The site on this target, an EthD domain-containing protein from Alphaproteobacteria, poses a mixed chemical problem. Charged side chains lie among aromatic rings, and a loop between a helix and a strand exposes backbone groups that need hydrogen-bond partners. A binder has to satisfy the polar groups while covering the greasy ones.

The target sequence is MSASYIVRYHGTAPDPTAFVDHYRNSHAPILQRFPGIGSLVLHKGADFTDPFPVNPGGNLLIAEMTFDDLPSLNAALASSARADARDDFREFPAFDGEVTHQAFVSERLF

The starting binder is a nanobody, numbered sequentially along its chain rather than by an antibody scheme: QVQLQESGGGLVQPGGSLRLSCAASGTSVELLQLGWYRQAPGKERELVASINGRGEIYYAESVEGRFTISRDNVKNTLYLQMNSLKPEDTAMYYCRDVEYNSWGQGTQVTVSS

The predicted pose of the binder on its target:
């Protein structure tokens, strides 16, 4: 099984384009230096049509990073690149919401 | 862990001024993305002003031109200078750090005619 580190930006940004541009142009290159990182996918909130009633999410962005296993994920979080990523949080444009971090052990079912 | 303490609220007449302070401990204010938020009774919390690590400043439209955010790295304190206060500015004001999701206890601002 692989491991995923998921960061959720739940809320709104006054300038969502500038927020995503900072992520893409400044934050993502730092994340690319995480030892053992396999991929980074940036999920941008999107409108969708579901014929059934659902409770829509409230995330501006979800960042999904993949690693071979949980030990590799933990080693990346202990790295100097991780410290640089934490330092970059202060450089983001304004955000009205919460940022959460969670690790997952992932199983591909199909 | 980051701790934040607000002060400087009070009762003021419309058109008056107040300066709010947010003393930080646990880290330097220049290493944080800090903001002032407010919550009026029965309303959702709203972002009023913020300043990032590069010194880039955001103001909500409702306060732009009237409020000024600043930080003093020596005193490790965030400020909100509030001028031309209106009754609509009546709220509990909080300082917050987005990265650590740390909130102060709040300071009440009441603007009454």
């Amino acid at each position: 099984m692989s491991a995923s580190y998921i960061v959720r930006y739940h809320g709104t940004a006054p300038d969502p384009t500038a927020f995503v541009d900072h992520y893409r142009n400044s934050h993502a290159p730092i994340l690319q230096r995480f030892p053992g990182i396999g991929s980074l996918v940036l999920h941008k909130g999107a409108d969708f049509t579901d014929p059934f009633p659902v409770n829509p999410g409230g995330n501006l962005l979800i960042a999904e990073m993949t690693f071979d296993d949980l030990p590799s994920l933990n080693a990346a979080l202990a790295s100097s690149a991780r410290a640089d990523a934490r330092d970059d949080f202060r450089e983001f444009p304004a955000f009205d919401g919460e940022v959460t971090h969670q690790a997952f052990v992932s199983e591909r079912l199909f | 862990q980051v701790q934040l303490q607000e002060s400087g609220g009070g009762l003021v007449q419309p058109g008056g001024s107040l300066r709010l302070s947010c003393a930080a401990s646990g880290t330097s204010v220049e290493l944080l993305q800090l903001g002032w938020y407010r919550q009026a009774p029965g309303k959702e919390r709203e972002l009023v002003a913020s300043i990032n690590g590069r010194g880039e400043i955001y103001y909500a439209e409702s306060v732009e031109g009237r409020f000024t955010i600043s930080r003093d790295n020596v005193k490790n304190t965030l400020y909100l200078q509030m001028n031309s206060l209106k009754p609509e500015d009546t709220a509990m004001y909080y300082c917050r750090d987005v990265e650590y999701n740390s909130w102060g206890q709040g300071t009440q601002v009441t603007v009454s005619s």

All structures and binding changes here come from computational prediction, with nothing measured at the bench.

At the start, the binder's Q33, Y37, N52, G53, R54 and R96 hydrogen bond to the target backbone between R90 and G97. Its Y58 rests on target P14 and A94, and its E99 pairs with target R86.

The first mutant, G53R in CDR2, is predicted to bind far worse than the start. The glycine makes a backbone-to-backbone hydrogen bond with target R90, whereas the arginine mutant cannot be placed reliably. So close an approach probably leaves little room for a side chain.

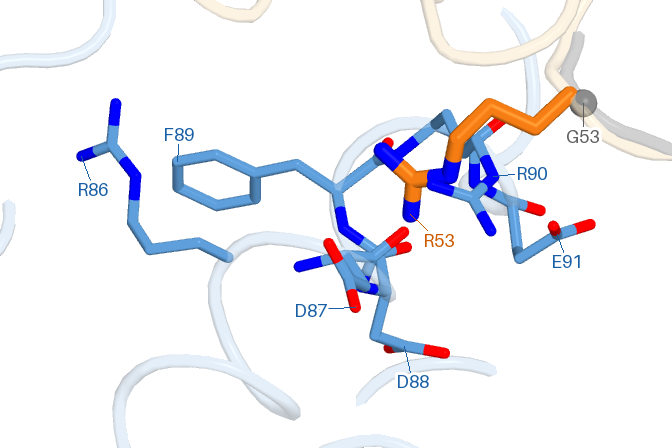
G53R laid onto the earlier pose beside target R86 to E91, with the old side chain gray, the new one orange and target residues blue. Dashes in these pictures mark polar contacts in a single prediction; the description keeps to bonds found in a majority of the models.

L31H in CDR1 scores level with the start. Histidine lies against target R90 just as leucine does, so the added polarity seems to buy nothing, and leucine stays.

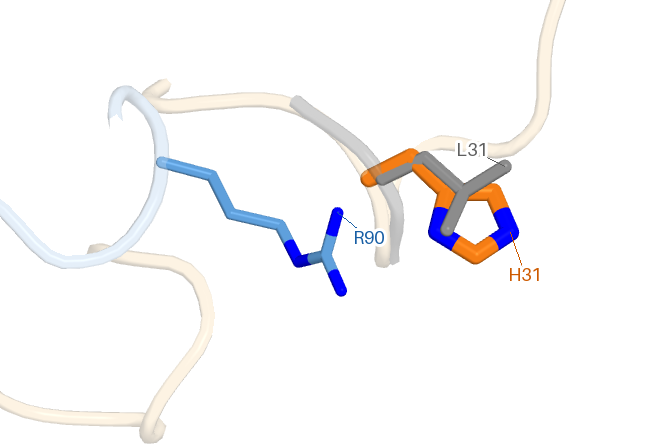
L31H beside target R90.

R54K in CDR2 with E99M in CDR3 is predicted to improve binding and becomes the running best. Lysine keeps a backbone hydrogen bond and packing with target E91, but gives up arginine's salt bridge to it and the bond to target H22. Methionine trades the salt bridge with target R86 for a backbone hydrogen bond and lies against target F89 and R90, while binder E30 gains a backbone bond to R90. A nonpolar side chain may suit the neighborhood of F89, although the two substitutions are not separated.

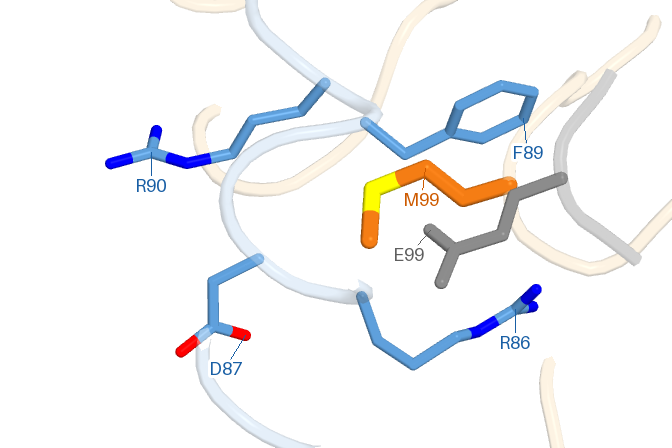
E99M with target R86, D87, F89 and R90.

Y58I in CDR2 is computed to be unfavorable. Isoleucine still touches target P14 and A94, but the pose shifts, and binder Q33 and Y37 change hydrogen-bond partners. The flat tyrosine ring may seat the nanobody better than a shorter, branched side chain.

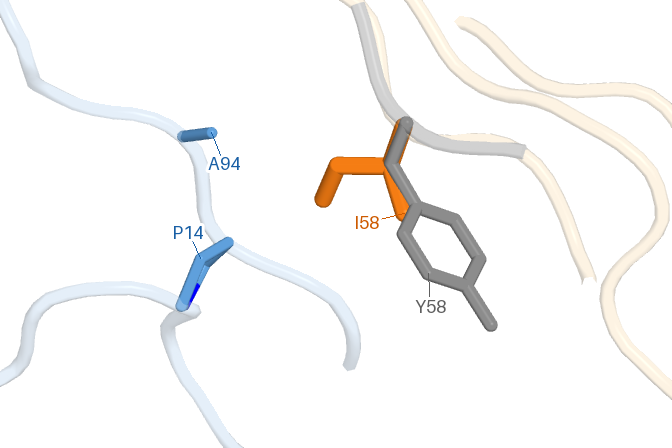
Y58I near target P14 and A94, with the old binder laid onto the new pose.

G53S scores below the running best. Serine keeps glycine's backbone bond to target R90 and adds a hydrogen bond and packing there, but binder E30 and K54 lose their backbone bonds to target R90 and E91. Even a small side chain appears to disturb its neighbors.

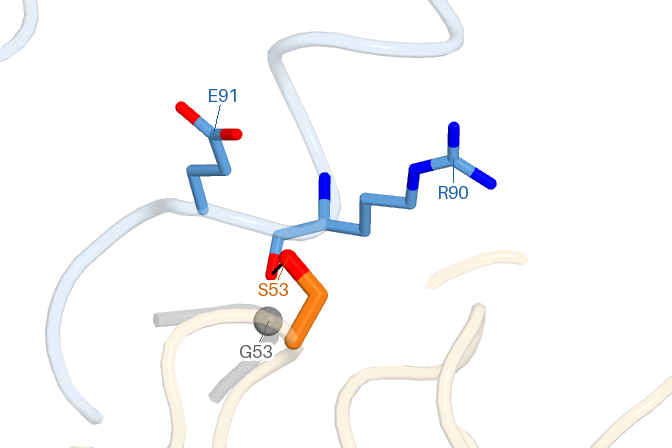
G53S with target R90 and E91.

Combining L31F with K54G is expected to reduce affinity. Phenylalanine leans on target R90, which leucine now only grazes, while glycine keeps the backbone bond to target E91 but loses lysine's packing. That loss, or a floppier CDR2, could be responsible, though the phenylalanine cannot be excluded.

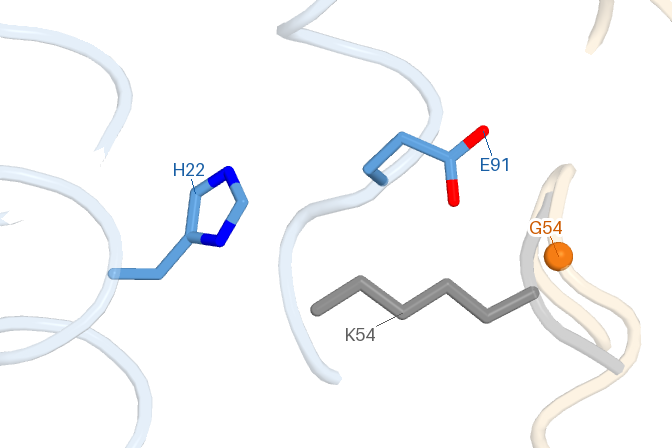
K54G with target H22 and E91.

V98P in CDR3 is expected to enhance affinity, and it joins the running best. Valine touches target F89, whereas proline sits against target F95, and the neighboring binder M99 now reaches target V99. Proline restricts the backbone, so it may hold CDR3 in a shape that fits this hydrophobic patch.

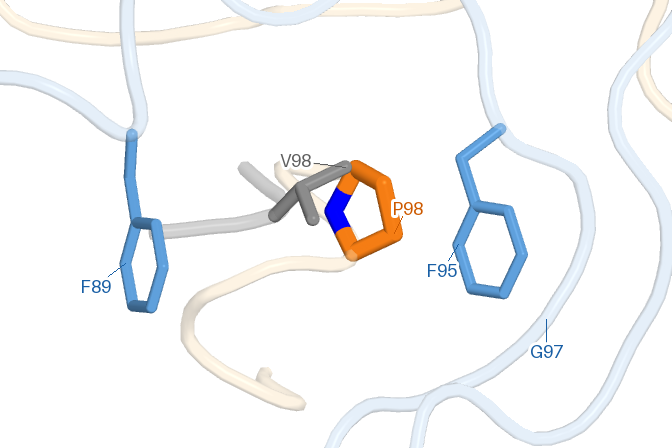
V98P among target F89, F95 and G97.

The mutant carrying L31F and R96F is predicted to bind worse. Position 31 contacts target R90 with either side chain. In CDR3, arginine's hydrogen bond to the backbone of target G97 gives way to a ring against target E98, and binder M99 loses target F92, although binder P98 gains a backbone contact with target V99. Phenylalanine seems a poor partner for an acidic strand, but L31F is again a confounder.

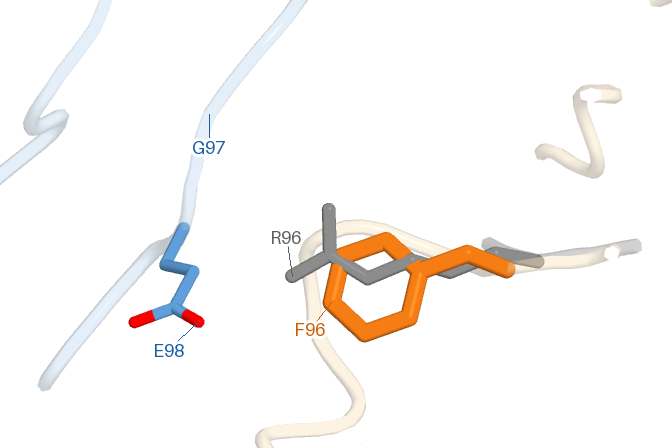
R96F with target G97 and E98.

L32F in CDR1 with Y100L in CDR3 leaves predicted binding essentially unchanged, and neither is kept. Phenylalanine reaches target R86, F89 and R90, much more than leucine does, while position 100 stays peripheral. Binder E30 gains salt bridges to target R86 and R90 but approaches the like charge of target D87. Binder L31 and Q33 lose their packing on R90, and binder N52 its bond to target E91, so gains and losses may cancel.

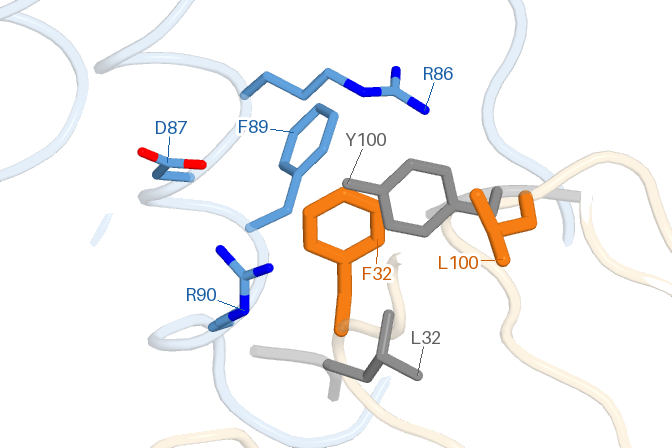
L32F and Y100L with target R86, D87, F89 and R90.

L32Y with N52G in CDR2 is computed to be strongly unfavorable. Tyrosine, like leucine, hardly reaches target R90. Glycine forfeits asparagine's hydrogen bonds to the backbone of target E91 and F92, and the surrounding network rearranges, with binder Y37 leaving the backbone of target F95 for D96. The missing amide is the likelier cause, though it is not isolated.

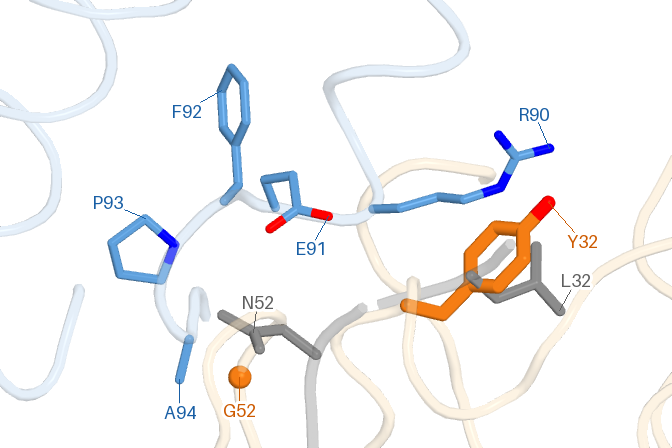
N52G and L32Y with target R90 to A94.

N52S with N101D in CDR3 also scores far below the running best. No dependable pose emerges, so only the old contacts offer clues. Serine may be too short to reach the target backbone as N52 does, and aspartate would put a negative charge near target E98, which N101 just brushes.

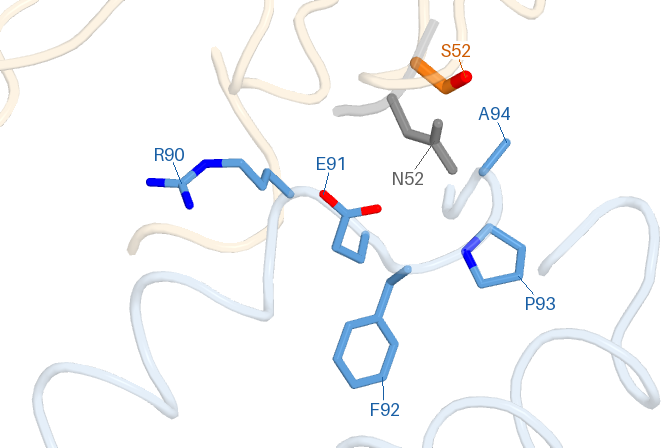
N52S with target R90 to A94.

Q33N in CDR1 with M99F is predicted to bind better, making this the new running best. The shorter amide bonds to the backbone of target F89 and F92 instead of F92 and P93, and still lies against target R90. Phenylalanine keeps methionine's contacts with target F19, F89, F92 and V99 and adds Y9. A ring plausibly fills this aromatic pocket more fully, but either substitution could supply the gain.

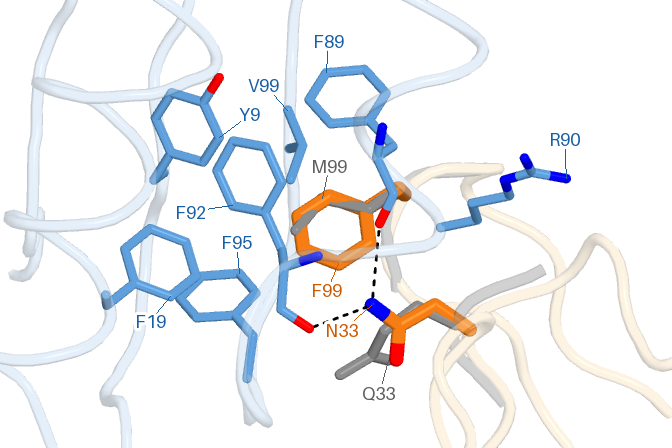
M99F and Q33N with target Y9, F19, F89, R90, F92, F95 and V99.

G53M with R96T is predicted to impair binding severely, and no reliable complex is obtained. Methionine adds bulk where glycine meets the backbone of target R90. Threonine is probably too short for arginine's bond to target G97, and it cannot make the salt bridge that arginine now forms with target E98. Either could contribute.

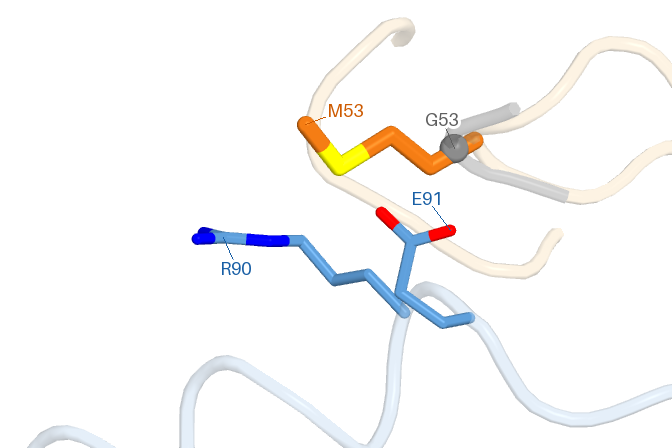
G53M beside target R90 and E91.

L31E with N33W is computed to be unfavorable. Glutamate gains a salt bridge to target R90, which leucine scarcely touches. Tryptophan covers target R90 and A94 and bonds to the backbone of F92 and P93, but asparagine's bond to target F89 disappears, as does the salt bridge between binder R96 and target E98. The indole may be too bulky here, though its effect is not separable from that of the glutamate.

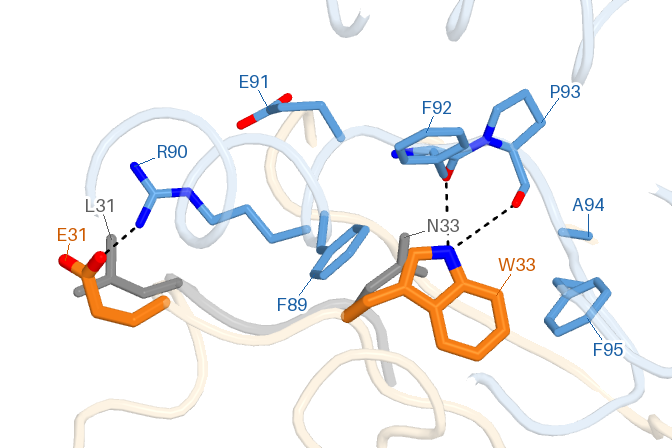
N33W and L31E with target F89 to F95.

Y100Q makes no appreciable difference to predicted affinity and is not carried forward. Both side chains merely skim target R86, and binder L31 regains contact with target R90. Position 100 seems to lie outside the working interface.

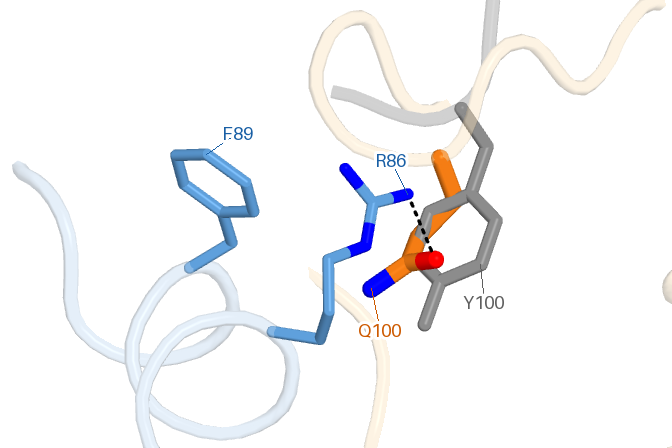
Y100Q near target R86 and F89.

N52D with Y58I is expected to reduce affinity sharply, and the mutant has no trustworthy pose. Aspartate lacks the donor group with which asparagine can bond to the backbone of target F92, and it brings a negative charge near target E91. Y58I, which removes the ring from target P14 and A94, already scored lower alone in an earlier background, so both may contribute.

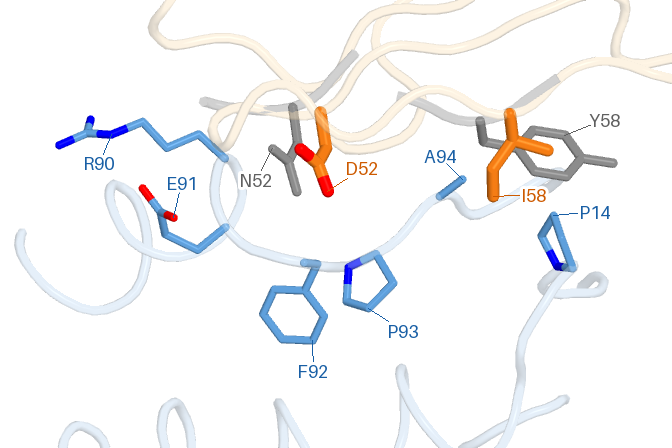
N52D and Y58I with target P14 and R90 to A94.

The best design overall carries Q33N, R54K, V98P and E99F, the last reached by way of methionine. It has a confidently modelled interface and is predicted to bind far better than the start: QVQLQESGGGLVQPGGSLRLSCAASGTSVELLNLGWYRQAPGKERELVASINGKGEIYYAESVEGRFTISRDNVKNTLYLQMNSLKPEDTAMYYCRDPFYNSWGQGTQVTVSS

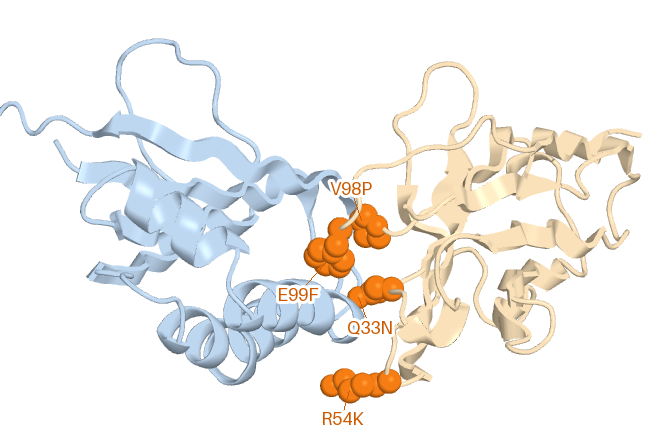
The final complex, with the target pale blue, the binder pale orange and the side chains that differ from the start as orange spheres.

For this target, the predictions favor a hydrophobic CDR3 tip supported by backbone hydrogen bonds. Binder position 99 appears to want an aromatic ring in the pocket of target Y9, F19, F89, F92 and V99, with proline at binder 98 against target F95. Asparagines at binder 33 and 52 bond to the target backbone around F92, and glycine at 53 allows a close approach to target R90. Binder K54 rests on target E91, Y58 covers target P14 and A94, and R96 engages target G97 and E98. The framework completes the interface, with Y37, L47 and W103 meeting target F95, D96 and E98.

The predictions argue against adding a side chain at binder 53 or exchanging the ring at 58 for isoleucine. They also disfavor replacing N52 or R96, or putting tryptophan at 33, although that evidence comes only from paired substitutions. Binder position 100 looks permissive, and extra contacts from 31 and 32 to the target's helical arginines bring no predicted gain in the combinations tried.